# A helical minibinder against a Pedobacter DUF4468 protein

A phenylalanine on a short helix, flanked by loops, marks one side of the binding site on this DUF4468 domain-containing protein from Pedobacter. A neighboring helix presents more phenylalanines among lysines and an arginine. The binder is a 76-residue, four-helix miniprotein. All structures and binding changes described here come from computation, not experiment.

Target sequence: MKALILLILSIYTIPVNRDLPATAELRSLYYQAASSKTAADELQKLLLMVDGNSRHLLICYKGASEMIQAKYVLSPFTKFRKFKKGKYFIESAIASEPENLEMRFLRYTIQTNLPSFLGYNNWITADKKMLLERIDNIHDKHLKQLVINYLMTSKYTTDKERNNIRK

Starting binder: SDAALAREVLEVSPEELAEIAEYVRDNAPDSPYADDAEDARRDFERALRRGDTEEAVEQQKRVARAFMKPVRDNPM

Predicted complex (target, then binder):
């Protein structure tokens, strides 16, 4: 009883940092969001306060969140607005930190899943190449596993490239 | 349903419609969707100058369809 009460009180007294979402939480929600509108809406909510002064990775996730929200809206005009906004945030973030592996991975997952008609597919080859070259240097184990899993199942990965990942 | 769609369409600016029509032309230039989107954009602007709200709504629907047809025809 005393241990349970202390755990409950500890939870309620922990400061809530609502202004700075944790990267691991964003990453987890992003992966769920393609098949879960609830996860997509939670992701969007966490990124609500992100703006041009935020960390570039948060700006990139906000762009990716807009791209996912475009999947769930019915209005063609709203889809187009969200696509433009998403592209702007992703490209702005990556332009500021072009060597950030997680942001290049986010763009890769977006561009490989958009209809080719939208014309946002020009970085697939370059982003894949960087991910393959630097995969062994990813220190975040969760991110590394997500990158490996995505590259192993992607239609843009050749059999030779898959064999090299397995090494 | 028509009233809800008309309200949404009236919130779309002539500049936004032009941008969508240009996007269809740039990414599907040889398709009938590109020509239809451009025709609808012009007819929308004429309808706005005349104050013909019903015609403006119809032309915005044409632009929306011209955008969504290639999206639907080329899914991920």
């Amino acid at each position: 009883m005393k241990a349970l009460i202390l755990l409950i009180l500890s939870i309620y007294t922990i400061p809530v940092n609502r202004d700075l979402p944790a990267t691991a939480e964003l990453r987890s929600l992003y992966y769920q969001a393609a098949s879960s509108k609830t996860a997509a809406d939670e992701l969007q909510k966490l990124l609500l306060m992100v703006d041009g002064n935020s960390r570039h990775l948060l700006i990139c996730y906000k762009g990716a969140s807009e791209m996912i929200q475009a999947k769930y809206v019915l209005s063609p005009f709203t889809k187009f607005r969200k696509f433009k906004k998403g592209k702007y945030f992703i490209e702005s973030a990556i332009a500021s930190e072009p060597e950030n592996l997680e942001m290049r991975f986010l763009r890769y997952t977006i561009q490989t899943n958009l209809p080719s008609f939208l014309g946002y597919n020009n970085w697939i080859t370059a982003d894949k190449k960087m991910l393959l070259e630097r995969i062994d240097n990813i220190h975040d184990k969760h991110l590394k596993q997500l990158v490996i899993n995505y590259l192993m199942t992607s239609k843009y990965t050749t059999d030779k490239e898959r064999n090299n990942i397995r090494k | 349903s028509d009233a809800a769609l008309a309200r949404e369409v009236l919130e779309v600016s002539p500049e936004e419609l032009a941008e969508i029509a240009e996007y269809v032309r740039d990414n599907a230039p040889d398709s009938p969707y590109a020509d239809d989107a451009e025709d609808a954009r012009r007819d929308f602007e004429r309808a706005l100058r005349r104050g013909d709200t019903e015609e403006a709504v119809e032309q915005q629907k044409r632009v929306a369809r011209a955008f969504m047809k290639p999206v639907r025809d080329n899914p991920m």

Initially, the binder's Phe67, Pro70 and Val71 surround that phenylalanine, target Phe117. Binder Val9, Val12 and Ile20 meet target Phe77, while binder Glu16 and Glu19 form salt bridges with target Arg81 and Lys84. Each trial mutates the parent, the best binder so far, and is compared with it.

## Trial 1: E19R/A28M

Binder Glu19 pairs with target Lys84 and rests against Phe80, while loop residue Ala28 grazes target Phe117. Predicted affinity is lower with these mutations, and the variant cannot be placed reliably. Arginine may be repelled by Lys84, though the bulkier methionine could also contribute.

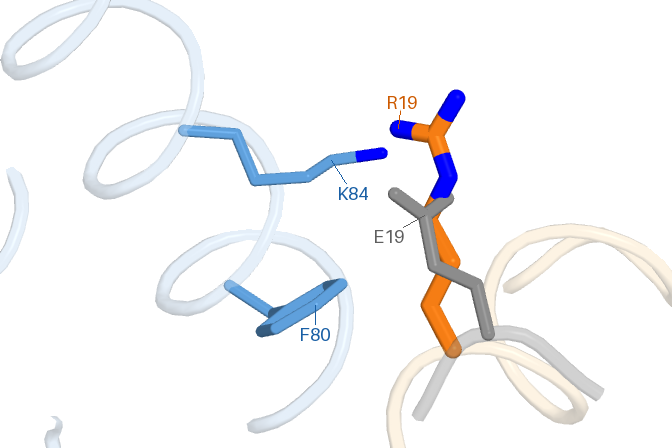
E19R near target Phe80 and Lys84, overlaid on the parent's pose, with the old side chain gray, the new one orange and target residues blue. Throughout, dashed lines are the polar contacts of just the one model drawn; the text counts only contacts that most of the models share.

## Trial 2: E11K/F67H

Glu11 in binder helix 1 brushes target Arg81, and Phe67 in helix 4 nestles against target Phe80, Phe117 and Leu118. The pair is predicted to destabilize the complex, leaving its geometry uncertain. Polar histidine may suit this oily patch poorly, and lysine brings like charges together.

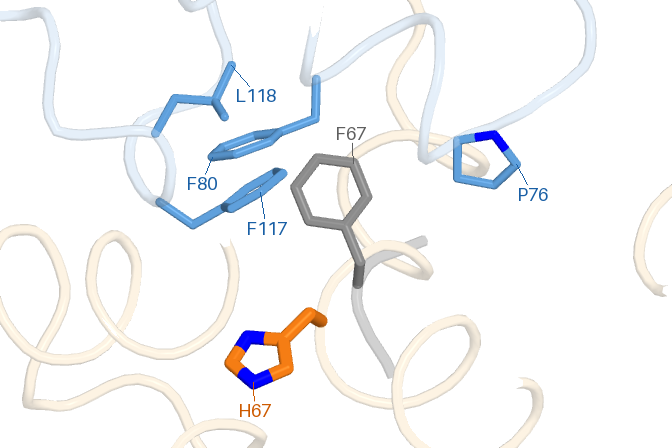
F67H with target Pro76, Phe80, Phe117 and Leu118.

## Trial 3: V12T/P29D/Q59R/F67Y

Binder Val12 touches target Phe77, and Phe67 lies in its hydrophobic cluster. Pro29 and Gln59 have no lasting target contacts. Predicted affinity is much higher, and this variant becomes the parent.

Thr12 still meets Phe77, while Asp29 and Arg59 stay off the interface. Tyr67 keeps the contacts with Phe80 and Phe117 and adds a hydrogen bond to the Phe117 backbone. Binder Met68 gains target Phe77 and Phe80, as binder Leu17 and Ala64 loosen from Phe77. An aromatic ring with a polar anchor is a plausible explanation, but no mutation is isolated.

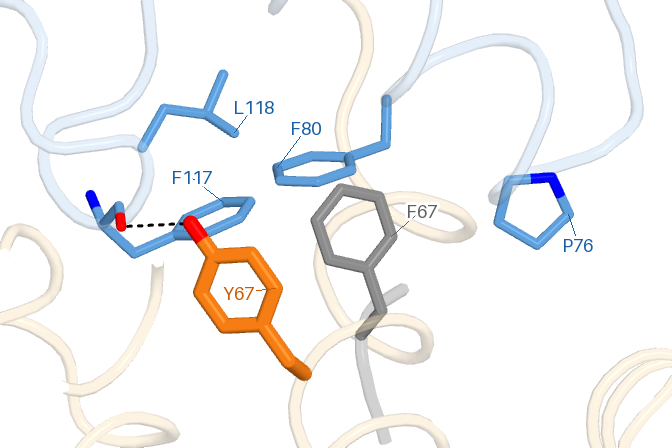
F67Y with target Pro76, Phe80, Phe117 and Leu118.

## Trial 4: L5M/A28P/R72Q/M76A

Binder Leu5 skims target Pro76 and Phe77, Ala28 skims Phe117, and Arg72 leans on Pro76. The binder's terminal Met76 now lies among target Ala70, Lys79, Phe83 and Leu118. These mutations are predicted to destabilize the complex greatly, and no dependable arrangement emerges. Alanine may leave the methionine's niche empty, and proline could distort its loop.

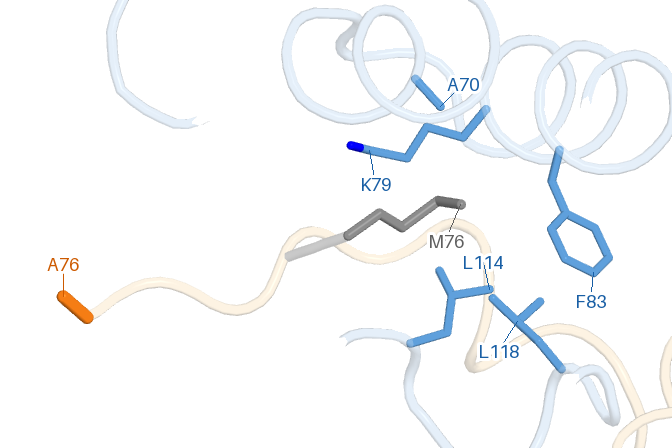
M76A overlaid on the parent's pose, with target Ala70, Lys79, Phe83, Leu114 and Leu118.

## Trial 5: L5I/S31F

Both binder residues are peripheral, Leu5 beside target Pro76 and Phe77, and Ser31 beside Phe117. Predicted affinity is far lower, with no trustworthy binding mode. Such light contacts explain little, although phenylalanine might crowd the loop.

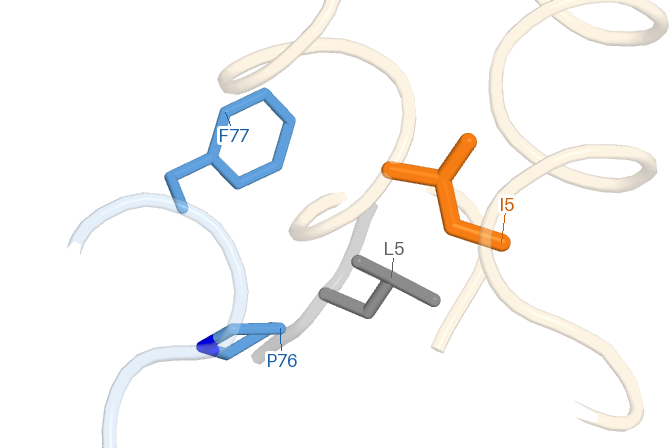
L5I overlaid on the parent's pose, near target Pro76 and Phe77.

## Trial 6: E45I/P70L

Glu45 in binder helix 3 is away from the interface, whereas Pro70 in helix 4 touches target Phe117. The model predicts strong destabilization and cannot settle on a placement. Losing a charged, helix-friendly glutamate might disturb the binder's fold, but the two effects cannot be separated.

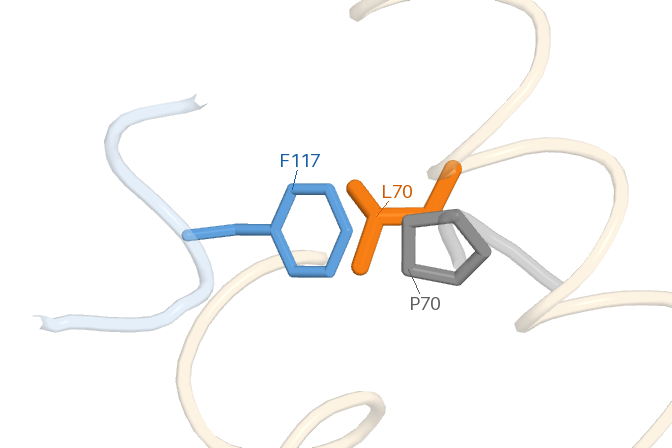
P70L beside target Phe117.

## Trial 7: E8G/A64L/Y67W/M68I

Binder Glu8 hydrogen-bonds to target Ser75 and touches Phe77, which Ala64 only grazes. Tyr67 holds target Phe80 and Phe117, and Met68 spans Pro76, Phe77 and Phe80. The result is a much lower predicted affinity and an unresolved interface. Glycine and tryptophan each remove a hydrogen-bonding group from its place, and the reshaped helix 4 side chains may fit poorly.

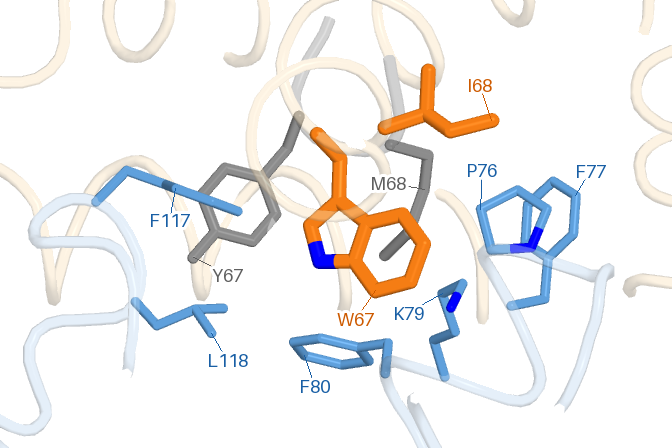
Y67W and M68I with target Pro76, Phe77, Lys79, Phe80, Phe117 and Leu118.

## Trial 8: L5I/V9I

In binder helix 1, Leu5 lightly contacts target Pro76 and Phe77, and Val9 sits against Phe77. The substitutions are predicted to destabilize the complex severely, and its structure is uncertain. The fit around Phe77 may be tight, or Ile5, shared with trial 5, may be unfavorable.

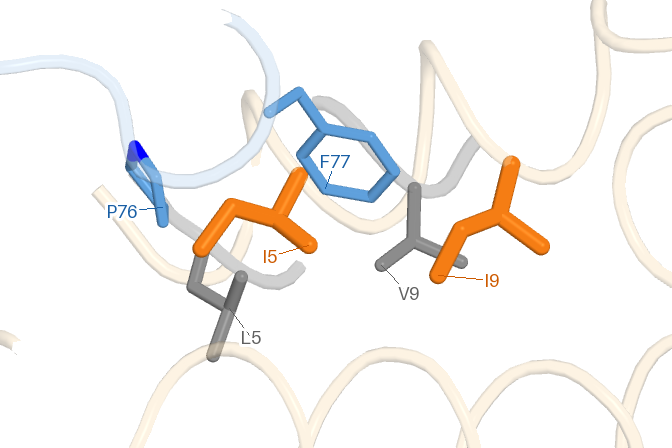
L5I and V9I overlaid on the parent's pose, with target Pro76 and Phe77.

## Trial 9: E16R/Y67F

Binder Glu16 pairs with target Arg81, and Tyr67 bonds to the backbone of target Phe117. Predicted affinity falls sharply, and no reliable pose is found. Arg16 would face another arginine, and Phe67 lacks the hydroxyl, so either lost polar interaction could be responsible.

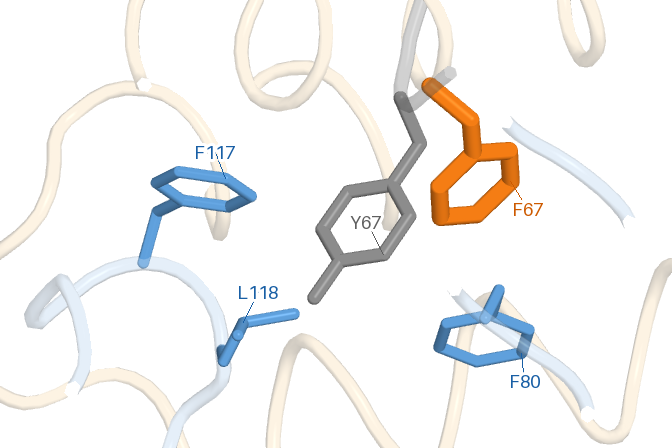
Y67F overlaid on the parent's pose, with target Phe80, Phe117 and Leu118.

## Trial 10: A6D/P70L

Ala6 in binder helix 1 has no persistent target contact, and Pro70 adjoins target Phe117. Together the mutations are predicted to stabilize the complex substantially, and both are carried forward.

Leu70 keeps the Phe117 contact, while Asp6 stays off the interface. Leucine may cover the ring better and regularize helix 4. Yet P70L also appeared in trial 6, so its partner mutation evidently matters: Ile45 may have been harmful, Asp6 helpful, or both.

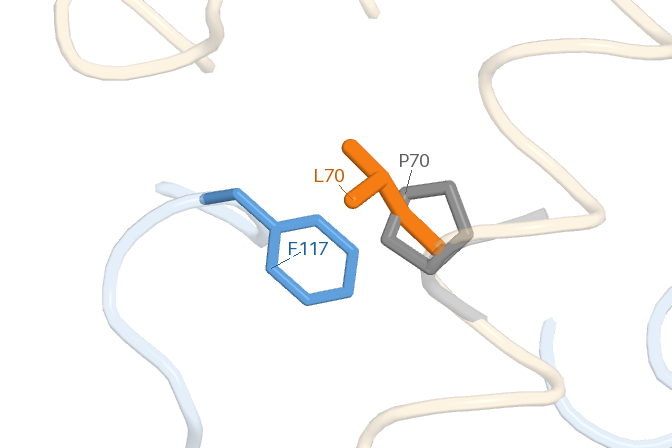
P70L beside target Phe117.

## Trial 11: E8Y/R72Q

Binder Glu8 engages target Ser75 and Phe77, and Arg72 lies against target Pro76. Predicted affinity is far lower than the new parent's.

Tyr8 touches Ser75, Pro76 and Phe77 but loses the hydrogen bond, and Gln72 lets go of Pro76. Hydrogen bonds from binder Tyr67 to target Phe117 and from binder Asn27 to target Lys87 also disappear. The added ring may shift the binder off its polar anchors.

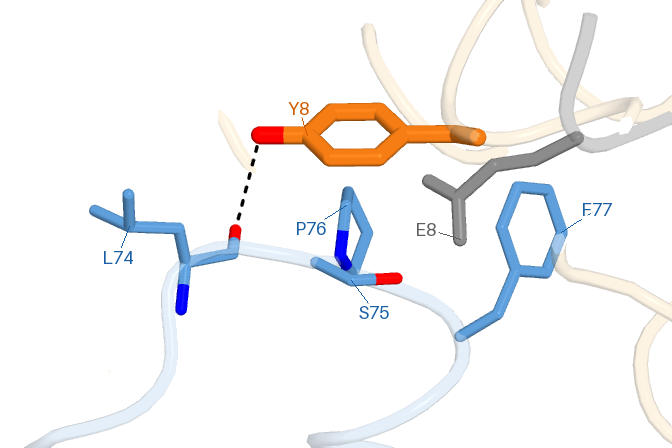
E8Y with target Leu74, Ser75, Pro76 and Phe77.

## Trial 12: N27L/M68L

Binder loop residue Asn27 hydrogen-bonds to target Lys87, and Met68 covers target Pro76, Phe77 and Phe80. The changes are predicted to destabilize the complex markedly.

Leu27 trades the hydrogen bond for contact with target Phe117, and Leu68 has no steady partner. Methionine's long, flexible chain may reach a surface that branched leucine cannot.

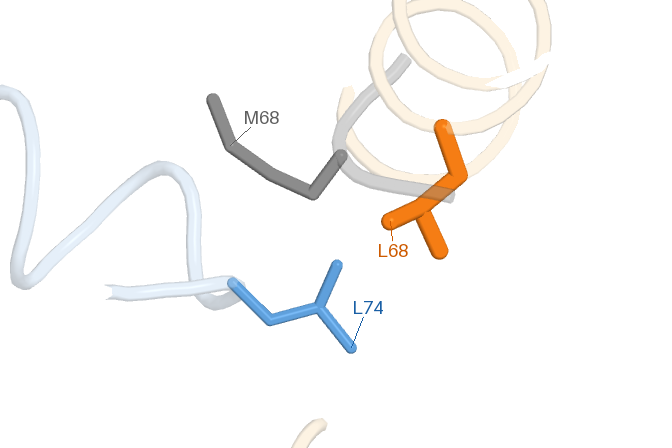
M68L near target Leu74, with the parent overlaid on the new pose.

## Trial 13: A28D/K69R

Binder Ala28 brushes target Phe117 and Gly119, while Lys69 in helix 4 makes no regular contact. Predicted affinity is essentially unchanged, and the parent is kept.

Neither new residue engages the target. The bond from binder Asn27 to target Lys87 vanishes, suggesting that it is dispensable and that its loss alone does not explain the previous two trials.

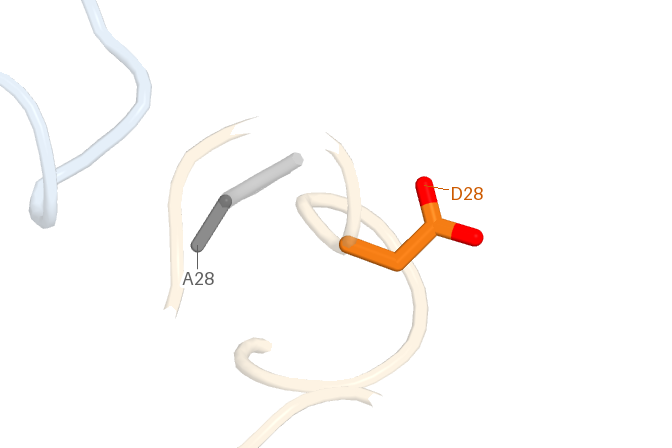
A28D with the parent overlaid on the new pose and no target residue close enough to draw.

## Trial 14: E8R/Y67A

Binder Glu8 and Tyr67 hydrogen-bond to target Ser75 and the Phe117 backbone, respectively, and both touch target phenylalanines. This variant has a much lower predicted affinity.

Arg8 keeps Phe77 but loses Ser75, and Ala67 no longer holds the target. Removing the ring probably leaves a gap between Phe80 and Phe117, compounding the lost bonds.

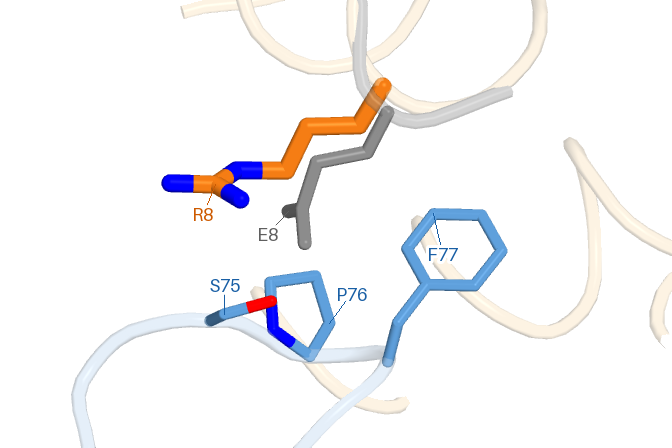
E8R with target Ser75, Pro76 and Phe77.

## Trial 15: A21M/R49E

Ala21 in binder helix 2 and Arg49 in helix 3 both lack steady target contacts. The mutations are predicted to stabilize the complex, and the variant becomes the parent.

The new residues also stay clear of the target, but binder Tyr23 gains a hydrogen bond to target Lys87, and binder Asp30 settles against target Ser116. The effect is presumably indirect, perhaps through helix packing or added negative charge near a basic site.

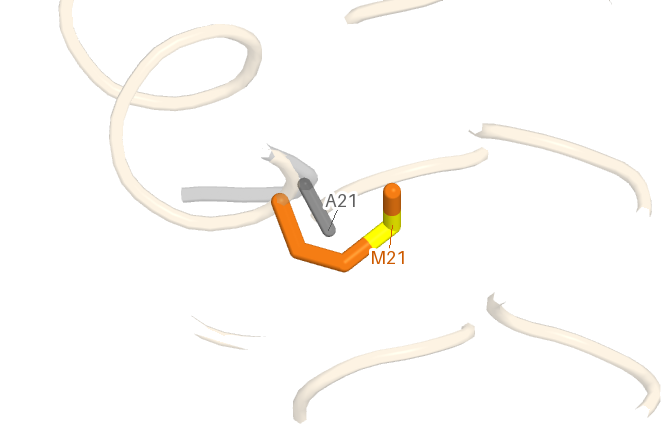
A21M, with no target residue close enough to draw.

## Trial 16: E8Y/Y23I/D30F/M76I

Binder Glu8 bonds to target Ser75, and Asp30 to Asn121. Tyr23 lies across target Phe80, Phe83 and Lys84, bonding to Lys87 and the Leu118 backbone. Met76 fills its niche near target Phe83 and Leu114. Predicted affinity drops steeply, with no credible pose. Disrupting several polar anchors at once is a likely cause, though individual shares are unknown.

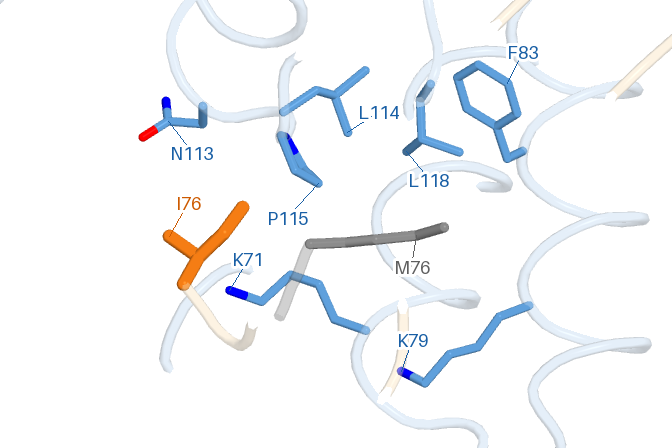
M76I overlaid on the parent's pose, with target Lys71, Lys79, Phe83, Asn113, Leu114, Pro115 and Leu118.

## What the target asks of a binder

The best design comes from trial 15 and carries A6D/V12T/A21M/P29D/R49E/Q59R/F67Y/P70L. Its interface is modelled with confidence, and its predicted affinity is far higher than the starting binder's.

Final binder: SDAALDREVLETSPEELAEIMEYVRDNADDSPYADDAEDARRDFERALERGDTEEAVERQKRVARAYMKLVRDNPM

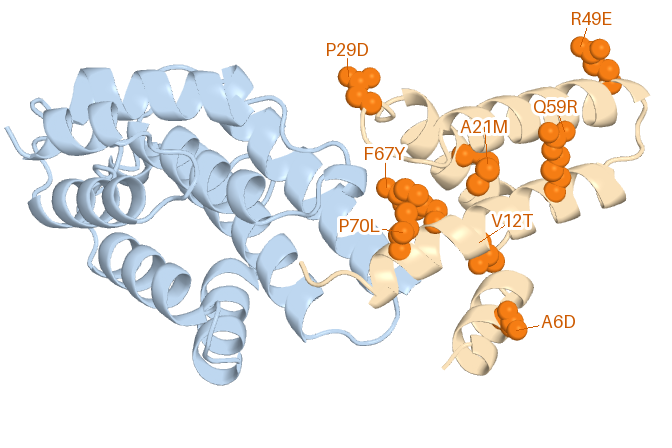
The final complex, with the target pale blue, the binder pale orange and side chains that differ from the start as orange spheres.

The predictions favor hydrophobic cover for target Phe77, Phe80 and Phe117, secured by hydrogen bonds. On the binder, this means tyrosines at 23 and 67, whose rings meet Phe80 while their hydroxyls can reach the target backbone. Flexible methionines suit 68 and 76, compact Val9 and Thr12 join Ile20 around Phe77, and Leu70 and Val71 flank Phe117. At the rim, the favored binder residues are Glu8 for target Ser75, Glu16 for Arg81 and Asp30 for Asn121.

The predictions argue against positive charges facing target Arg81 or Lys84, branched or shortened replacements for the methionines, and trading polar anchors for hydrophobic bulk. Positions outside the interface also appear to matter. Because every trial combines mutations, these preferences for individual residues remain inferences.